# Shaping a minibinder against a Syntrophomonadaceae phosphoesterase

The target is a phosphoesterase from Syntrophomonadaceae.

Target sequence: MKIAVTGDTHGQVDKILKAIKKQQVDVIIFTGDYVRDARFLEEKLQLPVFSVAGNCDARGEEQQERQIELAQKKFFVTHGHRLYVKRGLQSLYYRAQEVEAQVAIFGHTHTPFCQEVEGIWLINPGSPTYPRGLNPKETYVIINVENNRIFPMVLSLN

Starting binder, the first template: SRLIDMFKYYASYLSESELQQAINQLAEVLAEGKLSPENSLADILEKMKLVAEIRKDIRRRRQ

Folding the sequences together gives this model.
């Protein structure tokens, strides 16, 4: 199974649409900001899109968190603003552990992160359009799940 | 320097594979040539800190 992860698109979707189309994925996970961008991707690609609301999305527009089972792996998905991910990842890690997820996906920071910590993958796709940090790069993530193993990869846009 | 001391501190909380990944990422950032060596190290230290802080908190709770 091949999963695309993106978010924090903030209304600019042309680059990420083209990139995901070339990857030929089975499903998309979208971390919020903006949920309407996830709906645009779903319409254009005709693929399942699982989205959560970001801090810039209207109240009630989408779920704040999701627990999704894909290829027999449990994914915890949040934008991350409610778990204070700009201050550190401790709350995200413990929330993922509490719900017994193998993968925790978050956004909000516009900075890619991809590391397995104490048995849980913590994954932020960054932003394909508005990257932040000392070395800003337009990014998204591809996750391959094969043979009961998880293979995430951070990819840059051209 | 202070950044090297910070690297040693955070590295003490990382697994061997996590540390190797951080070293590989630093080499990549340096090869890109867009940041000074100091800022390249600072960039990698931000990611190392996130992992180190989780493990530090786990150790504290297990006491």
């Amino acid at each position: 199974m091949k999963i695309a992860v993106t978010g924090d698109t903030h209304g600019q979707v042309d680059k990420i649409l083209k990139a995901i189309k070339k990857q030929q994925v089975d499903v998309i996970i979208f971390t919020g900001d903006y949920v309407r961008d996830a709906r645009f991707l779903e319409e254009k690609l005709q693929l399942p899109v699982f989205s959560v609301a970001g801090n810039c999305d209207a109240r009630g527009e989408e779920q704040q968190e999701r627990q999704i089972e894909l290829a027999q792996k449990k994914f915890f998905v949040t934008h991350g603003h409610r778990l204070y991910v700009k201050r550190g990842l401790q709350s995200l890690y413990y929330r993922a552990q509490e719900v017994e997820a193998q993968v925790a996906i978050f956004g909000h920071t516009h900075t890619p992160f991809c590391q397995e910590v104490e048995g849980i993958w913590l994954i932020n796709p960054g932003s394909p359009t508005y990257p932040r940090g000392l070395n800003p790069k337009e990014t998204y993530v591809i996750i391959n799940v094969e043979n009961n193993r998880i293979f995430p990869m951070v990819l840059s846009l051209n | 320097s202070r950044l090297i001391d910070m690297f040693k501190y955070y590295a003490s909380y990382l697994s061997e594979s996590e540390l190797q990944q951080a070293i590989n990422q630093l080499a990549e950032v340096l090869a890109e040539g867009k940041l000074s060596p100091e800022n390249s190290l600072a960039d990698i230290l931000e990611k190392m800190k996130l992992v180190a802080e989780i493990r530090k908190d786990i150790r504290r709770r297990r006491q």

All structures and binding effects here are computed predictions, not experimental measurements.

## 1. Glu18Phe and Lys47Glu

Binder Glu18 grazes target Gln115, Glu116 and Val117, while binder Lys47 skims target Pro112 and Phe113. What do Glu18Phe and Lys47Glu do together?

They are predicted to weaken binding greatly, so the template stays. Phe18 rests against target Gln115 and Glu47 hydrogen-bonds to it, but the binder's Glu32 loses its salt bridge to target Lys137, and packing against target Leu134 and Asn135 disappears. Those losses may outweigh the gains, though neither change can be blamed alone.

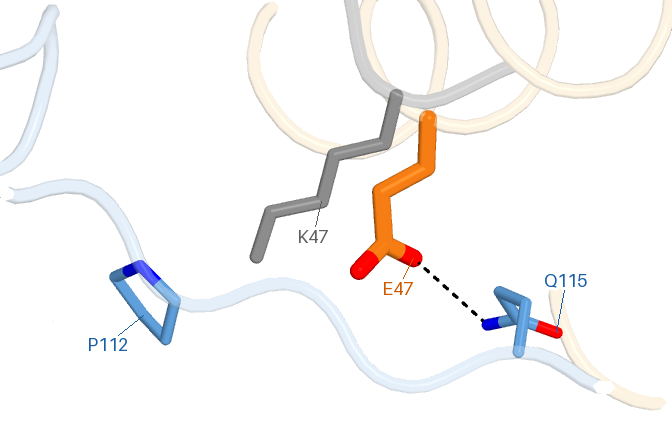
Lys47Glu beside target Pro112 and Gln115, with the old side chain gray, the new one orange and target residues blue. These views use one predicted model apiece and draw its polar contacts as dashes; the text follows the consensus of the predictions, so the two can differ.

## 2. Glu18Lys

Binder Glu18 lies near the target's acidic Glu116. What if Glu18Lys reverses its charge?

The variant scores far below the template and is dropped. Lys18 hydrogen-bonds to target Gln115 and the Glu116 backbone, yet the same contacts with target Leu134, Asn135 and Lys137 vanish. Local bonds apparently come at the expense of fit elsewhere.

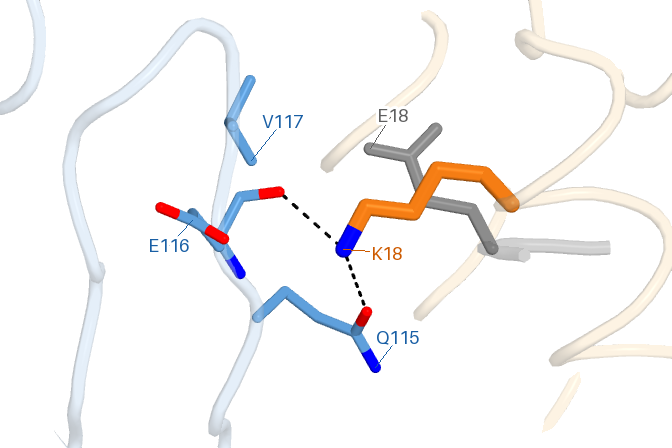
Glu18Lys with target Gln115, Glu116 and Val117.

## 3. Glu53Ala and Ile58Met

In the binder's third helix, Glu53 brushes target Gln90 and Ile58 sits against target Tyr93, Tyr94 and Glu118. How do Glu53Ala and Ile58Met fare?

The pair badly underperforms in silico and is discarded. Both new residues keep the old neighbors, but contacts with target Leu134, Asn135 and Lys137 are lost, and binder Lys34 approaches target Lys137. Repulsion between these lysines may contribute.

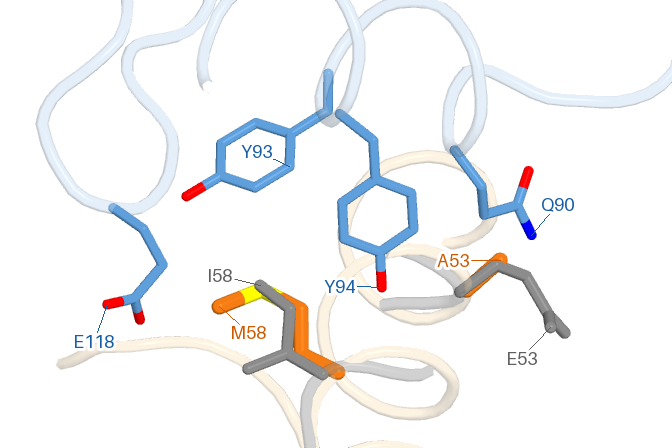
Ile58Met and Glu53Ala with target Gln90, Tyr93, Tyr94 and Glu118.

## 4. Ala42Leu

Binder Ala42, early in the third helix, just reaches target Leu134. Does the added bulk of Ala42Leu matter?

The variant scores about level with the template, which stays. Leucine makes the same marginal contact, so it probably buries little extra surface.

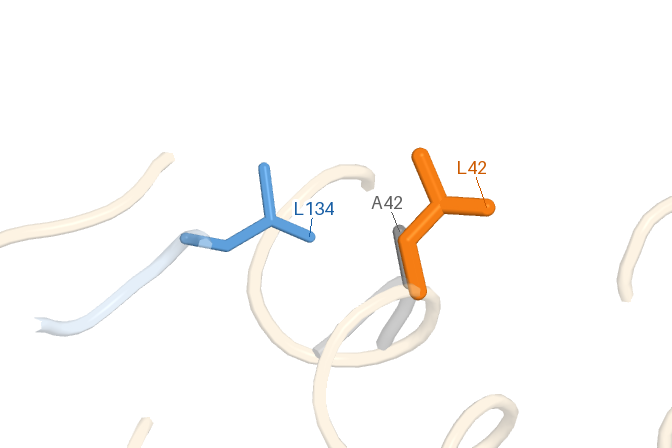
Ala42Leu near target Leu134.

## 5. Ala22Asn

Ala22, in the binder's second helix, has no lasting contact with the target. What follows from Ala22Asn?

The change is predicted to strengthen binding, and this variant becomes the template. Asn22 hydrogen-bonds to target Gln115, while binder Val51 stops leaning on that residue. An amide can both donate and accept hydrogen bonds, which likely makes it a suitable partner for glutamine.

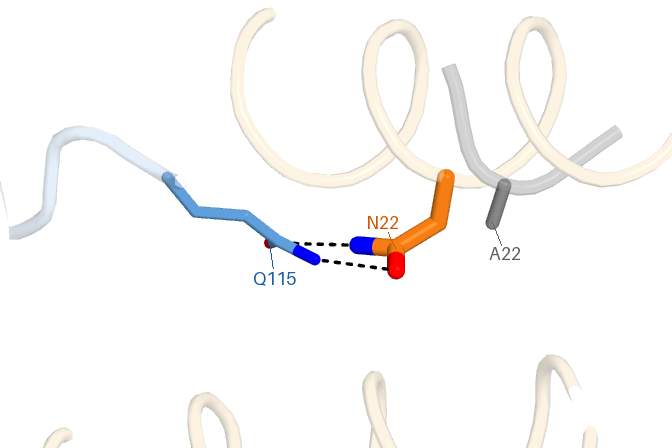
Ala22Asn beside target Gln115.

## 6. Lys34Ser and Asn39Gln

Neither Lys34, in a binder loop, nor Asn39, in the third helix, consistently meets the target. What is the effect of Lys34Ser with Asn39Gln?

The variant scores above the template and replaces it. Ser34 lightly contacts target Asn135 and Lys137, while Gln39 remains unengaged. Removing a positive charge near Lys137 may help, but the two changes are not tested separately.

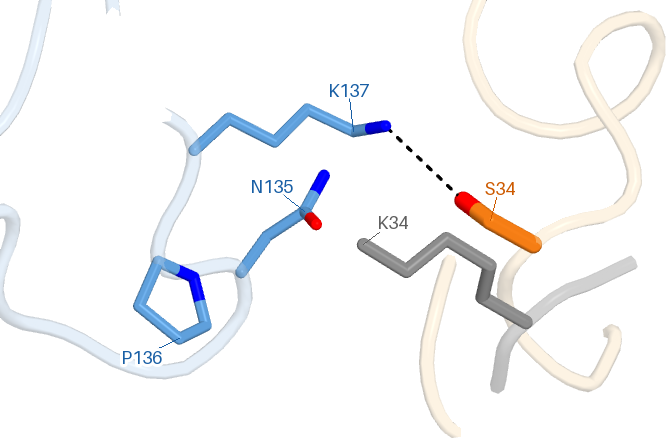
Lys34Ser with target Asn135, Pro136 and Lys137.

## 7. Glu46Leu

Binder Glu46, in the third helix, rests on target Leu134. How does Glu46Leu compare?

Predicted binding is essentially unchanged, and the template stands. Leu46 occupies the same surface, suggesting that glutamate's carbon chain already serves this contact adequately.

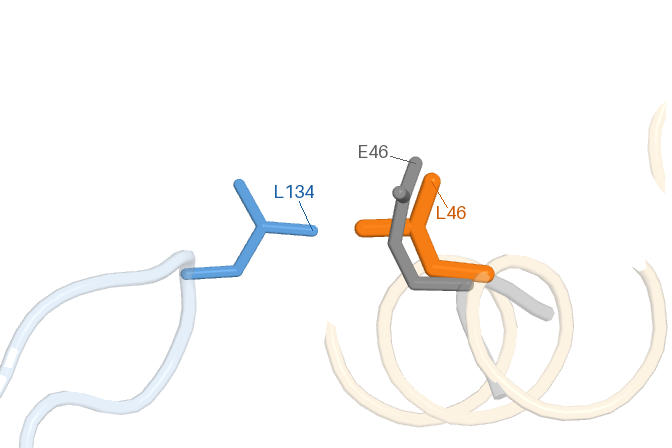
Glu46Leu beside target Leu134.

## 8. Ile54Tyr and Arg55Asn

Binder Ile54 nestles among target Leu89, Gln90, Tyr93 and Val117, and binder Arg55 forms a salt bridge with target Glu118. What happens with Ile54Tyr and Arg55Asn?

They are predicted to impair binding severely and are not kept. The binder settles in a different position, with Tyr54 hydrogen-bonding to target Glu42 and lying against target Pro48, Val49 and Phe50. Asn55 has no stable partner. Tyrosine may be too large for the space that isoleucine fills.

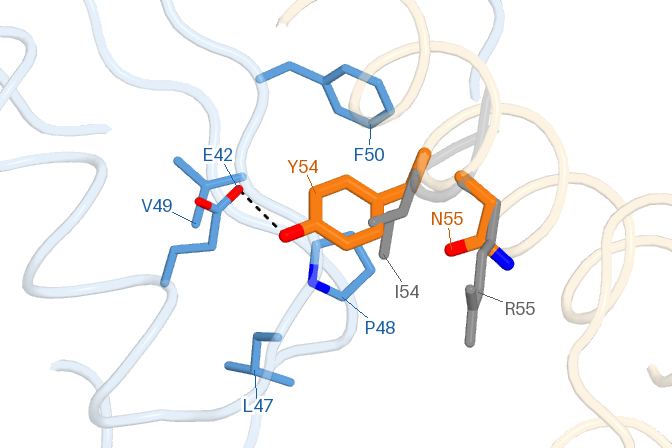
Ile54Tyr and Arg55Asn with target Glu42, Leu47, Pro48, Val49 and Phe50, the old binder overlaid on the new pose.

## 9. Val51Ile and Glu53Asn

Binder Val51 presses against target Val117, while binder Glu53 skims target Gln90. Where do Val51Ile and Glu53Asn leave the design?

It scores below the template, so neither change stays. Ile51 reaches target Phe113 and Gln115 as well as Val117, and Asn53 still skims Gln90, but binder Glu46 loses its packing against target Leu134. The extra bulk might nudge the helix, although Asn53 could also be responsible.

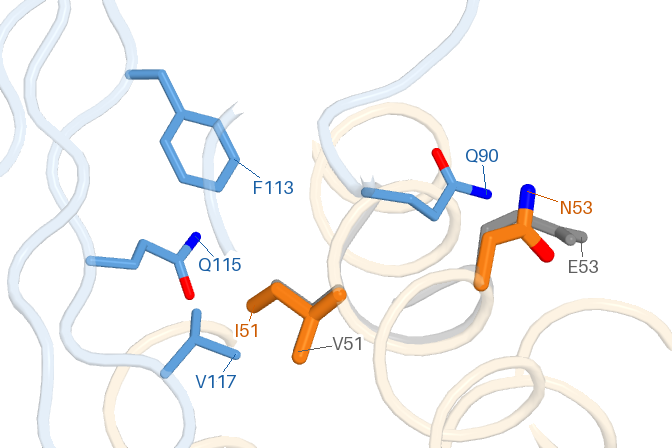
Val51Ile and Glu53Asn with target Gln90, Phe113, Gln115 and Val117.

## 10. Leu35Asp and Val51Pro

The binder's loop residue Leu35 lies against target Asn135, and its Val51 against target Val117. What comes of Leu35Asp with Val51Pro?

The variant falls far below the template in silico and is set aside. No reliable arrangement of the complex emerges, so new contacts cannot be assigned. Proline lacks the backbone hydrogen that a helix needs and may distort this one, while aspartate puts a charge in place of a nonpolar contact.

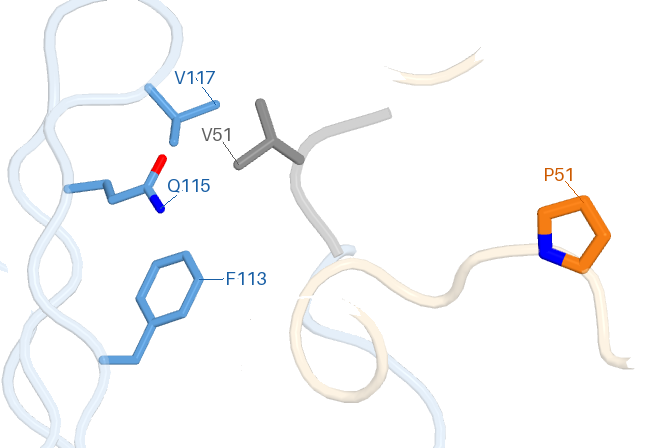
Val51Pro overlaid on the earlier design's pose, with target Phe113, Gln115 and Val117.

## 11. Glu46Leu and Ile58Leu

Binder Glu46 meets target Leu134, and binder Ile58 meets target Tyr93, Tyr94 and Glu118. What if Glu46Leu is combined with Ile58Leu?

The variant roughly matches the template in silico and is not adopted. Both leucines retain those packing partners. Since Glu46Leu alone is neutral, position 58 appears to tolerate another branched hydrophobic residue of equal size.

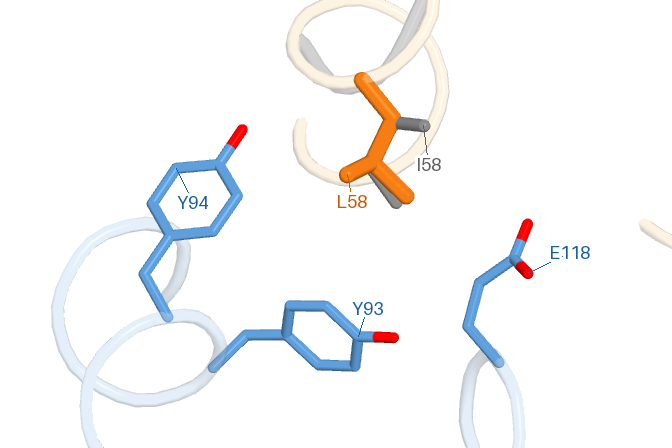
Ile58Leu with target Tyr93, Tyr94 and Glu118.

## 12. Glu18Asn and Gln25Ser

In the template's second helix, Glu18 now rests on target Val117 and hydrogen-bonds to the target backbone at Glu118, as binder Gln25 does at Cys114. How do Glu18Asn and Gln25Ser perform?

Together they are predicted to weaken binding sharply, and the template remains. Asn18 bonds to the target's Glu116 backbone instead, Ser25 disengages, and binder Gln21 switches its backbone partner from target Glu116 to Cys114. Packing against target Leu134 and Asn135 also goes. The shorter side chains probably cannot span the original network.

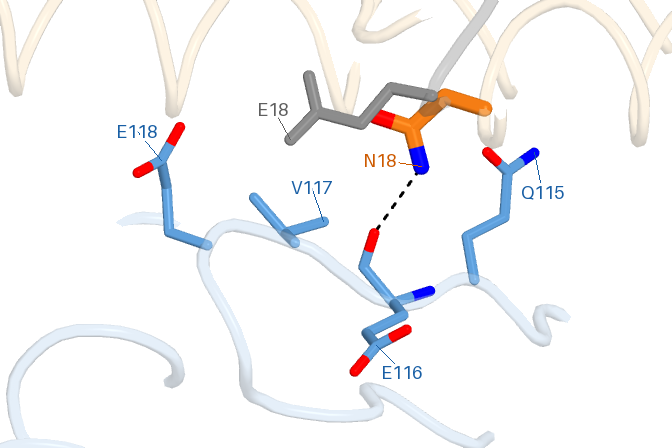
Glu18Asn with target Gln115, Glu116, Val117 and Glu118.

## 13. Ala42Met and Arg55Asn

Binder Ala42 grazes target Leu134, while binder Arg55 lies against target Glu118 and pairs with its charge. What do Ala42Met and Arg55Asn bring?

This variant outperforms the template in silico and takes its place. Met42 still only grazes Leu134, and Asn55 brushes target Val117 and Glu118. These contacts do not explain the gain. The salt bridge does appear dispensable, which points to Tyr54 as the likelier problem in variant 8.

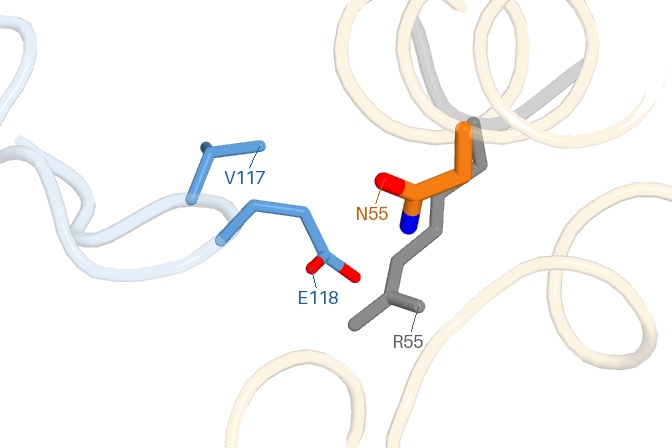
Arg55Asn near target Val117 and Glu118.

## 14. Asp43Glu and Asp57Arg

On the binder's third helix, Asp43 sits at the fringe of target Leu134 and Asn135, and Asp57 hydrogen-bonds to target Tyr94. How does the design respond to Asp43Glu and Asp57Arg?

The pair is predicted to impair binding and is left out. Glu43 stays peripheral, and Arg57 lies along target Gln90 and Tyr94 without the hydrogen bond. Binder Ile58 loses its packing on Tyr94, as does binder Glu46 on Leu134. A short hydrogen-bond acceptor may suit this tyrosine better, though Asp57Arg is not tested alone.

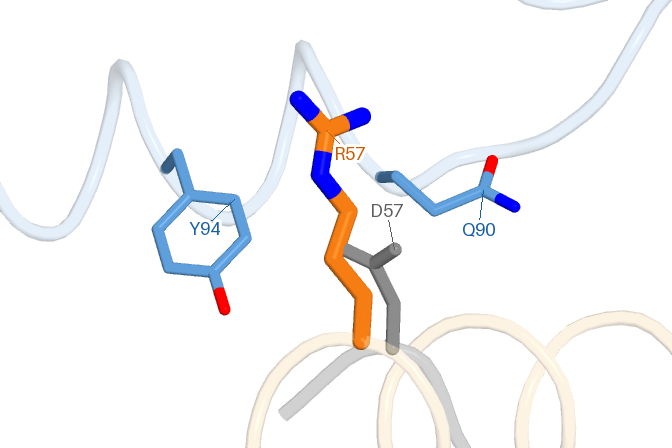
Asp57Arg with target Gln90 and Tyr94.

## 15. Val51Trp and Ile54Phe

Binder Val51 now contacts target Phe113 and Val117, and binder Ile54 sits among target Leu89, Gln90, Tyr93 and Val117. What happens when Val51Trp and Ile54Phe introduce aromatic rings?

The variant scores far below the template and is rejected. The binder cannot be placed on the target with any certainty. As with Tyr54, large rigid rings plausibly overcrowd this patch.

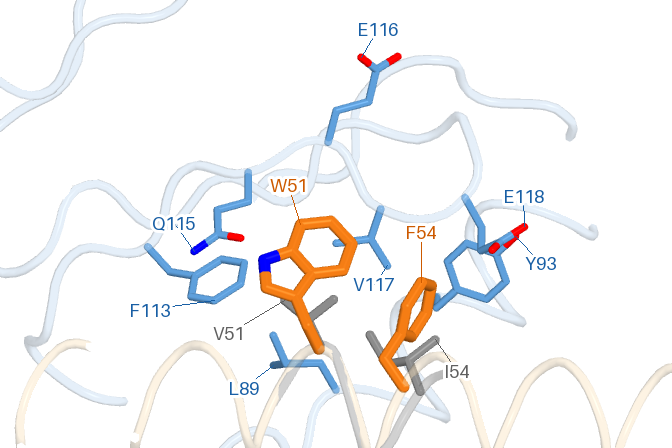
Ile54Phe and Val51Trp overlaid on the earlier design's pose, with target residues including Leu89, Tyr93, Phe113 and Val117.

## 16. Ser34Thr and Glu46Ala

Binder Ser34 brushes target Asn135 and Lys137, and binder Glu46 leans on target Leu134. Do Ser34Thr and Glu46Ala make a difference?

Computed binding hardly moves, so the template is retained. Thr34 makes light contact with Asn135, and Ala46 no longer holds on to the target. The Leu134 contact therefore seems minor, and its loss in earlier variants may be a sign of a shifted fit more than a cause.

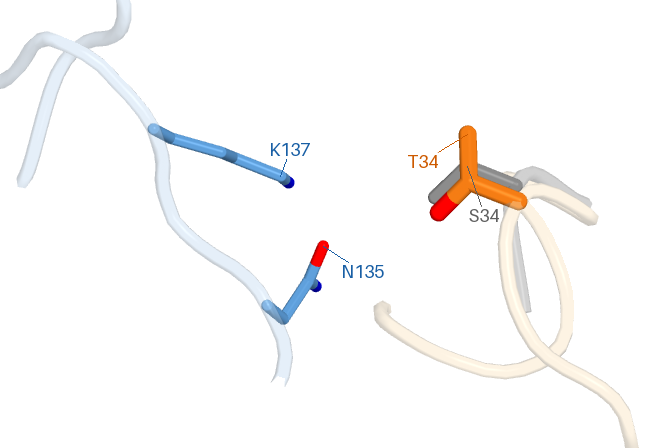
Ser34Thr near target Asn135 and Lys137.

## 17. Ile58Lys

Binder Ile58 touches the target's aromatic Tyr93 and Tyr94 and its acidic Glu118. What does Ile58Lys do here?

It is predicted to weaken binding greatly and is not carried forward. Lys58 keeps those neighbors and even adds a hydrogen bond to Tyr93 and a salt bridge to Glu118, so contacts alone do not account for the drop. Stripping water from its charge may cost more than the new bonds return.

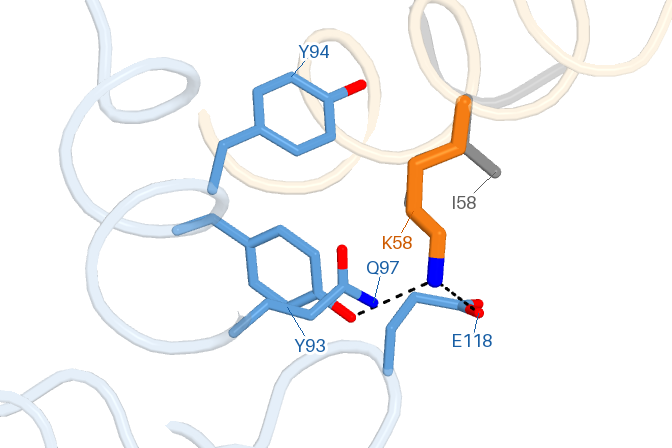
Ile58Lys with target Tyr93, Tyr94, Gln97 and Glu118.

## The final design and what the target favors

The best design is variant 13, which carries Ala22Asn, Lys34Ser, Asn39Gln, Ala42Met and Arg55Asn. It scores far above the starting binder, and its interface is predicted with confidence.

Final sequence: SRLIDMFKYYASYLSESELQQNINQLAEVLAEGSLSPEQSLMDILEKMKLVAEINKDIRRRRQ

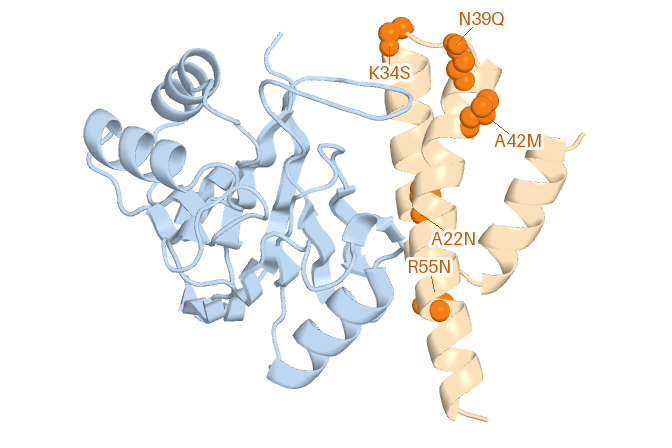
The final complex, with the target pale blue, the binder pale orange and side chains that differ from the start as orange spheres.

The predictions favor moderately sized aliphatic side chains along the binder's third helix. Leu50, Val51, Ile54 and Ile58 cover target Leu89, Tyr93, Tyr94, Phe113 and Val117, with leucine also tolerated at 58. Beside them, binder Asp57 hydrogen-bonds to target Tyr94 and binder Arg61 rests against it.

On the second helix, they favor polar side chains with enough reach. Binder Glu18, Gln21 and Gln25 bond to the target backbone from Cys114 to Glu118, and binder Asn22, the only individually demonstrated predicted gain, engages target Gln115. Preserving the contacts of binder Glu32 and Leu35 with target Lys137 and Asn135 also looks useful, as does a small neutral residue at 34. Binder positions 42 and 46 appear permissive, and 55 needs no salt bridge.

The predictions disfavor lysine at binder positions 18 and 58. On the less direct evidence of paired changes, they also argue against aromatic rings at 51 or 54, proline at 51, arginine at 57, and shortening 18 and 25 together. An added contact is worth little in these models if it disturbs the fit elsewhere.